Today's target is an inner membrane protein from Alphaproteobacteria that forms a channel for type IV secretion of T-DNA complex; the sequence here may be just one domain of it. Our binder is a nanobody, and numbering runs straight along each chain.

Target: MAALTPLKTVEPFVIRVDRATGAVDVARGLSAESGPVQYEEAVSKYFLARYVRAREGYLDAAARENFRLVSILSGPEAQQRWAEQFRGTNPSSPQNLYGPQAEAVASIRTVAFINPEVATVRYRLTVRRAHQSEQSDWIATIRFAYSRAPLTEADRLLNPLGFQVLSYRSDPEVIP

Starting design: EVQLVESGGGLVQAGGSLRLSCVASGITISDSLMAWYRQPPGNERDWVATILFKSTDYADSVKGRFTVSRDNAKNTLYLQMNSLEPEDTATYYCWDFDRDIWGQGTLVTVSS

Computed backbone of the complex, before any changes:
Amino acid sequence: MAALTPLKTVEPFVIRVDRATGAVDVARGLSAESGPVQYEEAVSKYFLARYVRAREGYLDAAARENFRLVSILSGPEAQQRWAEQFRGTNPSSPQNLYGPQAEAVASIRTVAFINPEVATVRYRLTVRRAHQSEQSDWIATIRFAYSRAPLTEADRLLNPLGFQVLSYRSDPEVIP
Amino acid sequence: EVQLVESGGGLVQAGGSLRLSCVASGITISDSLMAWYRQPPGNERDWVATILFKSTDYADSVKGRFTVSRDNAKNTLYLQMNSLEPEDTATYYCWDFDRDIWGQGTLVTVSS
């Protein structure tokens, strides 16, 4: 990305959903404490994008590392569901869908906030297999929060701010 | 080719101040999550401070005394350390979370 950007140019691509909801008021939803709200919207976009890329992308050589990253960026219930989805005995696991012969790359297109705790992340998934490449467009709907719970040193290196996905759902994008 | 180089460490009396610098080369750190860690002699590495965009966070042991900042024009991360205590004696490292790259460290010794 040739981002020689002027200022913290955030993502101008959140147009359609933002227009309907007035997205600008995502900064202070219903969080009771000012601590989590002190983070800029850009911080949440940063972690949401990182989460989606790790969760929806796949490279067999990095699968263990990305599984752990997604787990550490998830709250307990979301982590459990992710582990069940990723398990090799699940036919729909990325390990079974892709394996060592394919790879998937999730390219983030937009991150838009429905409210301070819920975002939509539009991304394009590019899957390469042998000599074929396929693309599809998706919308992830994500509820998230920040936790001040103590972290181990290893977990802090992967999740320095306590970001947690609490629920996650990705659907094919229907372009109007 | 990609490097983080810390400087500014040294010997200082308790109550004194130091400013550490971490100069990045081969990468631009303006969009990266950057952090300071320290390793006291004979101990494990401890988190000190984190900065991402305008947001900062600090370990309880250094809140109010240390300030992390970044000068994007100089591609440099800073740690301003005030009211130093002997317990702050450590090798201080800067870290780029996105690339998982550490500097070589700079030693800070606080004498009583």

Every structure and binding effect I describe is computed, plausible perhaps, but a prediction and not a measurement.

Let's see how the starting design sits in the model. In CDR1, the binder's L33 rests on the target's Y46, F47 and P160. In CDR2, L52 covers V43 and Y46, F53 covers A42 and V43, and S55 touches Y39. In CDR3, W95 meets L157, while F97 spans Y46, R50, L157, L158 and P160. Beside it, D98 hydrogen-bonds to Y46 and forms a salt bridge with R50. The framework helps too: Y37 and W102 lean on L157, Y37 also on E153, and W47 on R156. So the target offers a greasy surface edged with charge. This is our first working design.

## Candidate 1: F53V and F97M

Were the binder to take on both mutations, the predicted result would be a loss of binding. In the working design, F53 lies on the target's A42 and V43, and F97 reaches across Y46, R50, L157, L158 and P160. The candidate has no reliable modelled placement, so we can't read its new contacts. Both mutations give up an aromatic ring, which may cost packing, but we can't say which matters more. The working design stays.

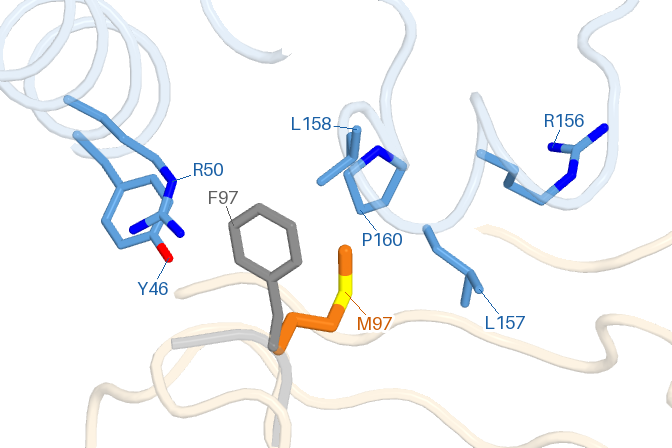
Close-up of the binder's F97M near the target's R50, L157 and P160, laid onto the earlier pose, with the old side chain gray, the new one orange and target residues blue. Only one of the repeated predictions is pictured each time, with dashes for its possible hydrogen bonds; the discussion ignores those that don't recur across predictions.

## Candidate 2: S55L and D100R

Assuming the binder acquires this pair, the complex is predicted to be far more stable. S55 touches only the target's Y39; L55 reaches Y39, V43 and L161. D100 has no steady contact, whereas R100 pairs with E65, hydrogen-bonds to that residue's backbone and packs on L158, despite sitting near the like-charged R50. The pose shifts as well: W95 gains a hydrogen bond to the backbone of L157, and F97 stops packing on R50. A greasy side chain on a greasy patch and a positive charge beside E65 both make sense, though the two gains can't be separated. Both mutations carry forward into the new working design.

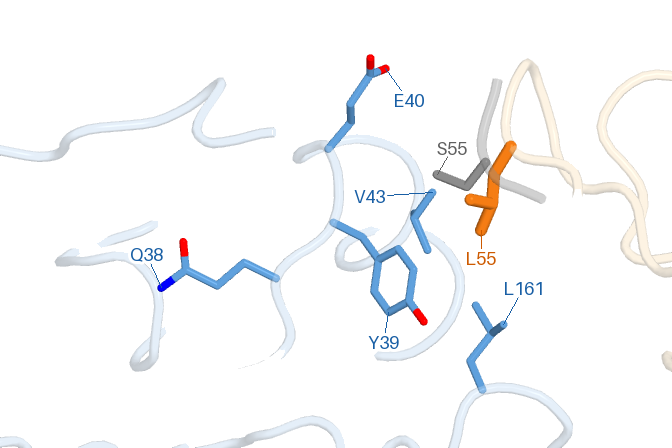
Close-up of the binder's S55L beside the target's Y39, V43 and L161.

## Candidate 3: L52T and F53L

With these CDR2 mutations in place, the binder is predicted to underperform the working design by a wide margin. L52 normally covers the target's V43 and Y46, and its neighbor F53 covers A42 and V43. The model finds no dependable pose for the candidate. Threonine is smaller and more polar than leucine, a likely poor match for this greasy patch, but F53L may share the blame. We keep the working design.

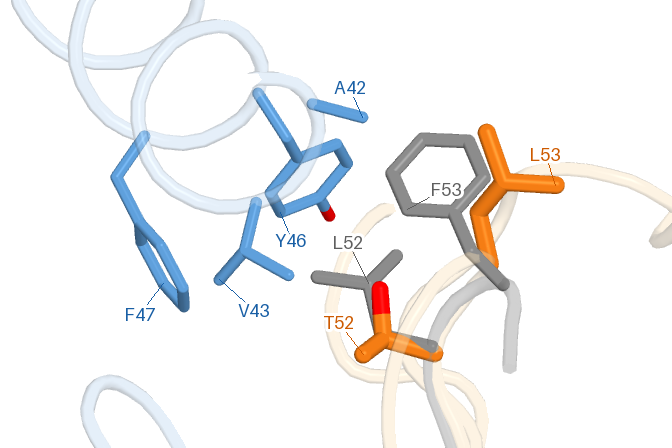
Close-up of the binder's L52T and F53L over the target's A42, V43 and Y46, laid onto the earlier pose.

## Candidate 4: L33W and L55Y

When L33W and L55Y are introduced, the complex is predicted to be weaker. Oddly, the new side chains touch more. W33 keeps the target's Y46, F47 and P160 and adds R50 and L158; Y55 keeps its neighbors and adds a hydrogen bond to E40. But the pose shifts: Y37 leaves L157, L52 leaves V43, and W95 loses its hydrogen bond to the backbone of L157. Those losses may outweigh the gains, although the contacts alone don't settle it. The working design is unchanged.

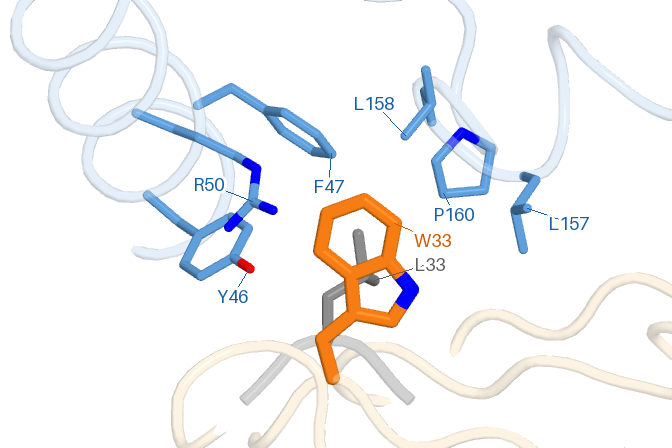
Close-up of the binder's L33W among the target's Y46, F47, R50 and P160.

## Candidate 5: D31T and L52G

This pair is expected to weaken binding severely. D31, in CDR1, has no steady contact with the target, while L52 sits on V43 and Y46. No trustworthy pose emerges for the candidate. Glycine has no side chain to cover that patch, which plausibly hurts, though D31T came along too. The working design holds.

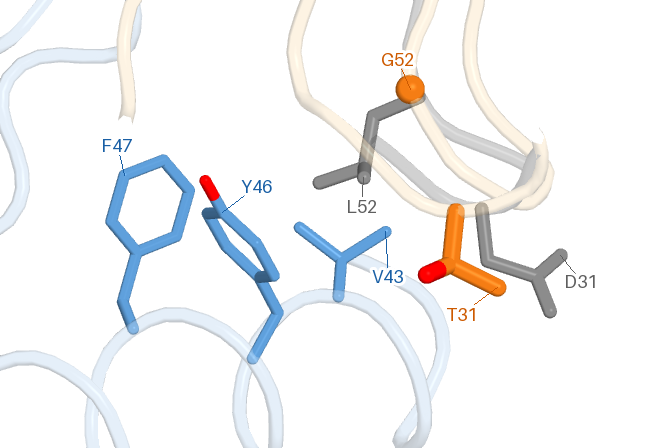
Close-up of the binder's D31T and L52G near the target's V43, Y46 and F47, laid onto the earlier pose.

## Candidate 6: L33I and R100M

Were the binder to take on these two, the predicted result would be a large loss of binding. L33 rests on the target's Y46, F47 and P160; R100 pairs with E65 and packs on L158. The new arrangement can't be modelled with confidence. Methionine carries no charge, so it can't replace the salt bridge, while L33I keeps a greasy side chain but changes its shape. Their shares remain unknown, and neither is kept.

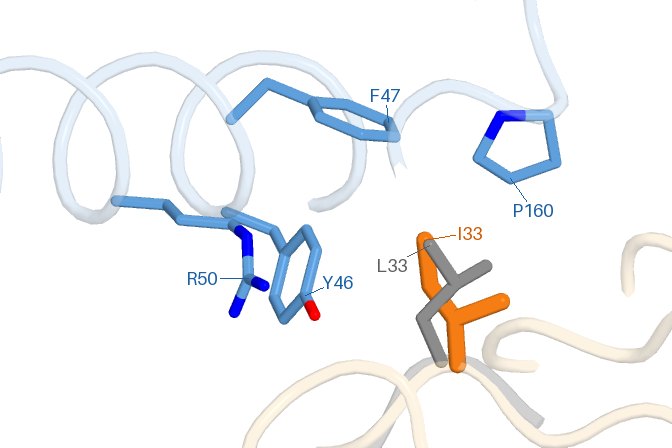
Close-up of the binder's L33I near the target's Y46, F47 and P160.

## Candidate 7: F53W and R100K

Assuming the binder acquires F53W and R100K, the complex is predicted to be far less stable. Here the character of each side chain is roughly preserved: aromatic over the target's A42 and V43, positive near E65. Yet the model gives no firm pose. Tryptophan's extra bulk may fit poorly, but with lysine replacing arginine as well, that's only a guess. We stay with the working design.

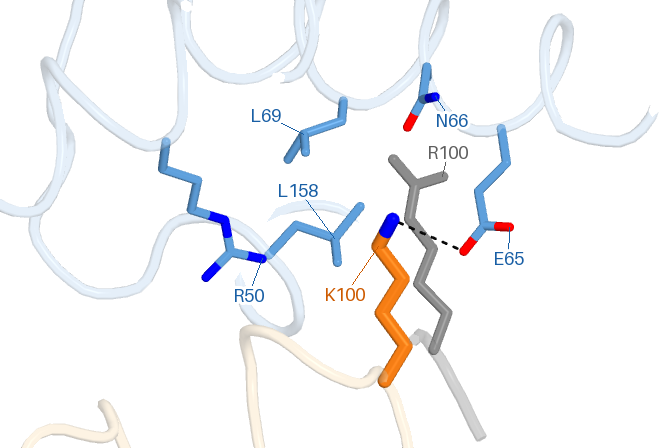
Close-up of the binder's R100K near the target's R50, E65 and L158.

## Candidate 8: D31S and L52F

With both mutations in place, the binder is predicted to fall far behind the working design. This time we can see a pose. S31, like D31, makes no steady contact, and F52 still covers the target's V43 and Y46. Around them, however, F53 leaves V43, and D98 loses both its hydrogen bond and its packing with Y46. Phenylalanine's larger ring may be disturbing its neighbors. Neither mutation is adopted.

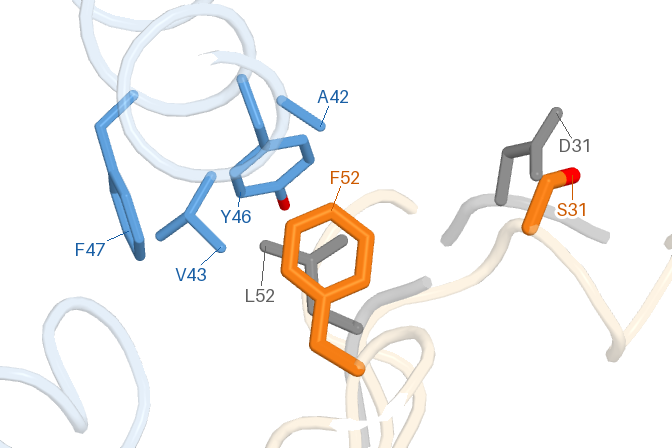
Close-up of the binder's D31S and L52F near the target's A42, V43 and Y46.

## Candidate 9: L33K and F53I

When L33K and F53I are introduced, the complex is predicted to be much weaker. L33 belongs to the greasy contact with the target's Y46, F47 and P160, and F53 to the one with A42 and V43. The candidate's pose is too uncertain to interpret. Burying lysine's charge among greasy neighbors is probably costly, but F53I also removes a ring. The working design remains.

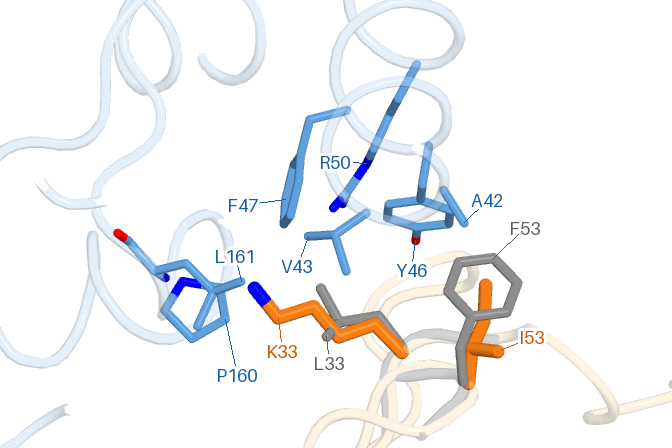
Close-up of the binder's L33K and F53I near the target's V43, Y46, F47 and P160, laid onto the earlier pose.

## Candidate 10: D31Y and L33I

These CDR1 mutations are expected to weaken binding greatly. D31 makes no steady contact to begin with; L33 rests on the target's Y46, F47 and P160. Without a confident new pose, the contacts can't tell us whether the bulky tyrosine, the reshaped greasy side chain or both cause the trouble. Nothing carries forward.

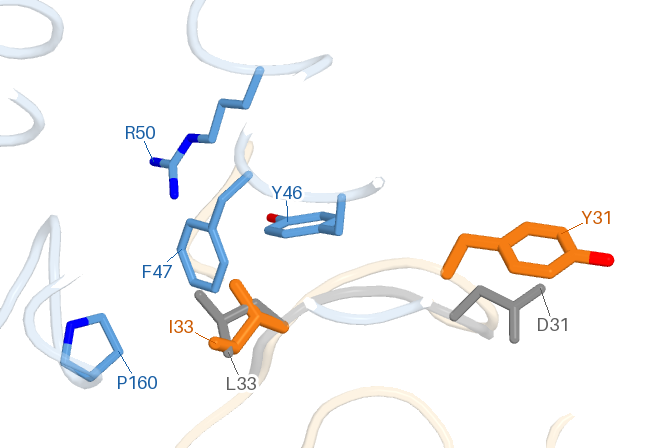
Close-up of the binder's D31Y and L33I near the target's Y46, F47 and P160, laid onto the earlier pose.

## Candidate 11: L55A and R100E

Were the binder to take on L55A and R100E, the predicted result would be a loss of binding. A55 keeps the target's Y39 but gives up V43 and L161. E100 only grazes L158, and its negative charge can't pair with E65, a likely reason for the setback. F97 also loses its backbone hydrogen bond to R50, while K54's backbone gains one to E40. The two mutations can't be scored separately, and the working design stands.

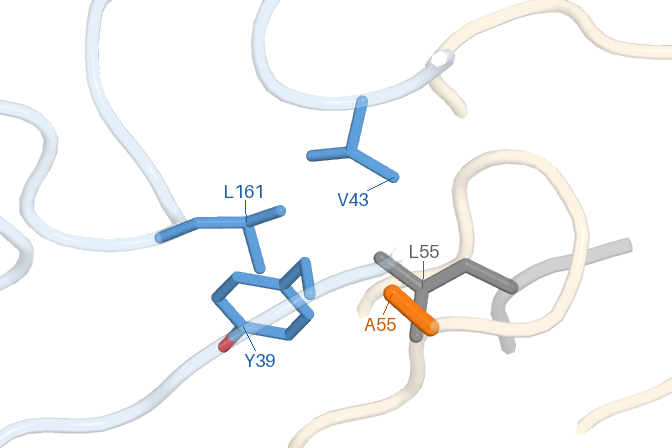
Close-up of the binder's L55A near the target's Y39, V43 and L161.

## Candidate 12: L52Y and D98S

Assuming the binder acquires this pair, the complex is predicted to be far less stable. L52 covers the target's V43 and Y46, while D98 hydrogen-bonds to Y46 and pairs with R50. The model doesn't commit to a pose. Serine has no charge to offer R50, which may well hurt, but L52Y changes size and polarity at the same time. Back to the working design.

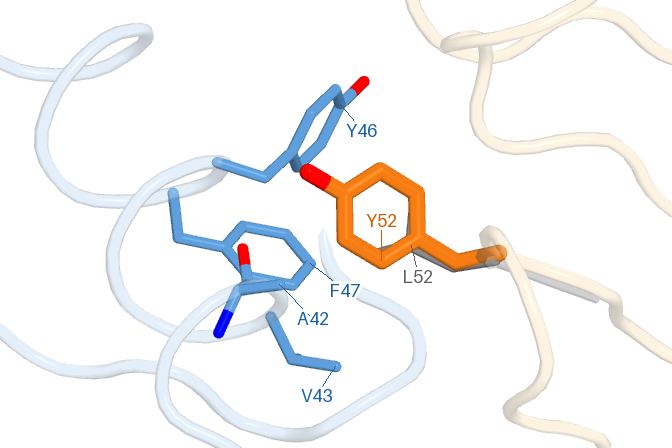
Close-up of the binder's L52Y near the target's V43, Y46 and F47, laid onto the earlier pose.

## Candidate 13: L52V and R100L

With L52V and R100L in place, the binder is predicted to trail the working design badly. Valine is a shorter cover for the target's V43 and Y46, and leucine can't make R100's salt bridge with E65. That lost charge is a reasonable suspect, but there is no reliable pose to confirm it, and L52V may contribute. Neither is retained.

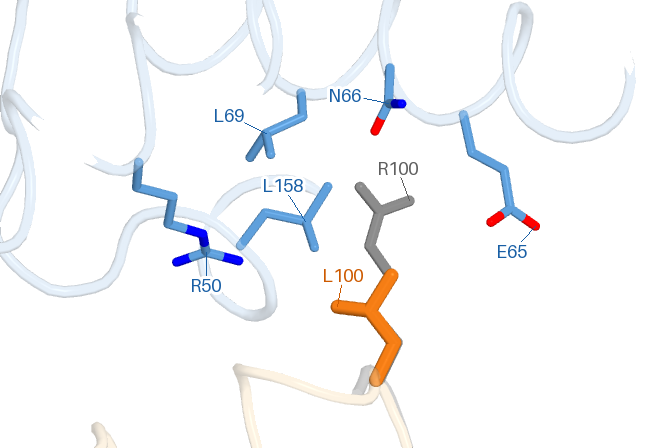
Close-up of the binder's R100L near the target's R50, E65 and L158, laid onto the earlier pose.

## Candidate 14: L33P and L55V

When L33P and L55V are introduced, the complex is predicted to be about as tight as before. P33 keeps the target's Y46 but drops F47 and P160. V55 keeps Y39 and L161 but drops V43. L52, meanwhile, trades Y46 for F47. Both new side chains are still greasy, which may soften the losses, though an effect from one could also hide an effect from the other. With no clear gain, the working design stays.

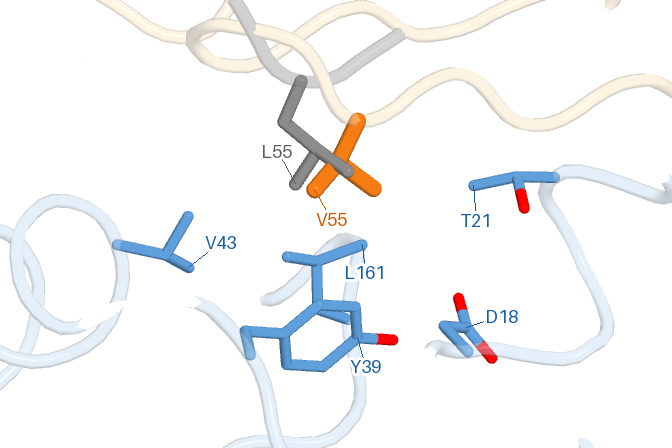
Close-up of the binder's L55V near the target's Y39, V43 and L161.

## Candidate 15: L33W and D57W

This pair is expected to weaken binding by a large margin. L33 sits on the target's Y46, F47 and P160, while D57, in CDR2, has no steady contact. The candidate yields no dependable pose. Two bulky tryptophans may be hard to accommodate, but the contacts can't show where the problem lies. We leave both out.

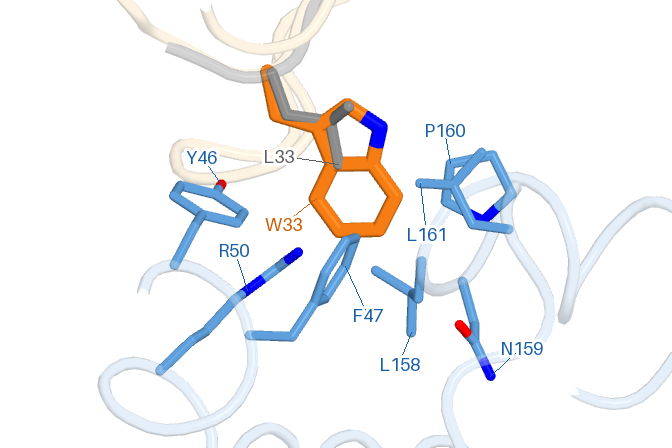
Close-up of the binder's L33W near the target's Y46, F47 and P160, laid onto the earlier pose.

## Candidate 16: F97G and R100S

Were the binder to take on F97G and R100S, the predicted result would be a large loss of binding. In the working design, F97 packs on the target's L157, L158 and P160 and its backbone hydrogen-bonds to R50; R100 pairs with E65. The new pose is unresolved. Glycine has no side chain for packing and serine no charge for E65, so both could plausibly hurt. The working design is kept.

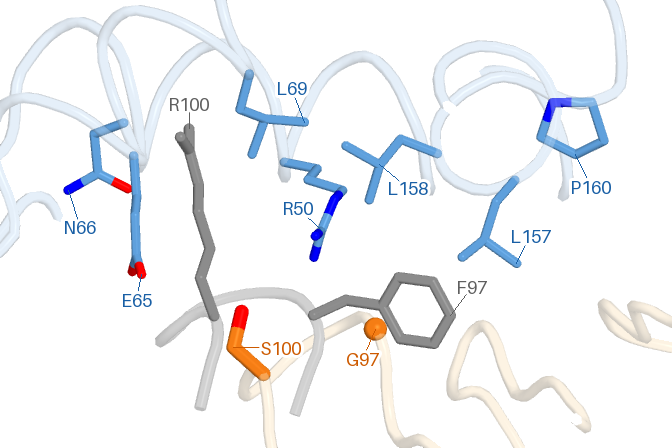
Close-up of the binder's F97G and R100S near the target's R50, E65, L157 and L158.

## Candidate 17: D31N and F97V

Assuming the binder acquires D31N and F97V, the complex is predicted to be more stable. At first glance the contacts shrink: V97 keeps the target's L158 and P160 but gives up L157 and the backbone hydrogen bond to R50, and N31 merely brushes Y46. But the pose shifts, and R100 no longer crowds the like-charged R50. That relief may help, though we can't divide the credit between the mutations. Both carry forward.

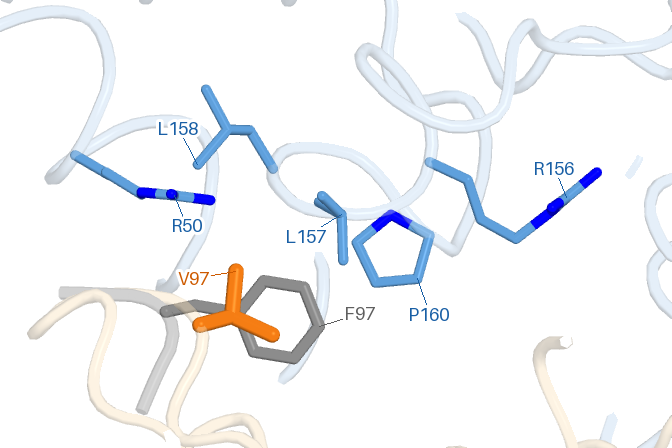
Close-up of the binder's F97V near the target's R50, L157, L158 and P160.

## The finished design

This last working design is the overall best, predicted to bind far better than the start. It carries D31N, S55L, F97V and D100R.

Final design: EVQLVESGGGLVQAGGSLRLSCVASGITISNSLMAWYRQPPGNERDWVATILFKLTDYADSVKGRFTVSRDNAKNTLYLQMNSLEPEDTATYYCWDVDRRIWGQGTLVTVSS

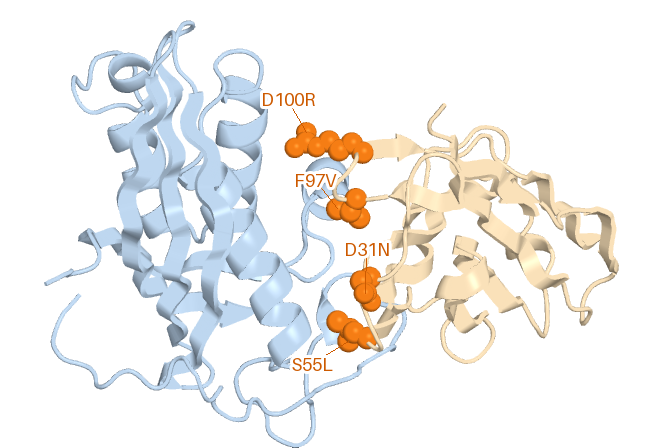
The whole complex, with the target pale blue, the binder pale orange and the changed side chains as orange spheres.

## What this target wants from a binder

The predictions favor a greasy CDR2 over the target's V43 and its surroundings. Keep L52 and F53: every replacement tried at either position came with a predicted loss, though always alongside another mutation. At 55, leucine appears in the large predicted gain; valine is tolerated in one pairing, while alanine and tyrosine appear in pairs predicted to be weaker.

In CDR1, L33 suits Y46, F47 and P160. Proline came through in one pairing, but lysine, isoleucine and tryptophan all appear in losing ones. Position 31 is less clear: asparagine is in the best design, yet its separate effect is unknown.

In CDR3, keep W95 by L157 and a modest greasy side chain at 97, where valine does well and glycine looks risky. Keep a negative charge at 98 for R50 and arginine at 100 for E65. Lysine's failure at 100 came with F53W, so positive charge alone may or may not be enough there. The framework's Y37, W47 and W102 also touch the target, but they were never varied.

Above all, the predictions advise against putting charge into the greasy center, stripping away side chains that cover it, or counting on extra contacts alone to improve the predicted binding.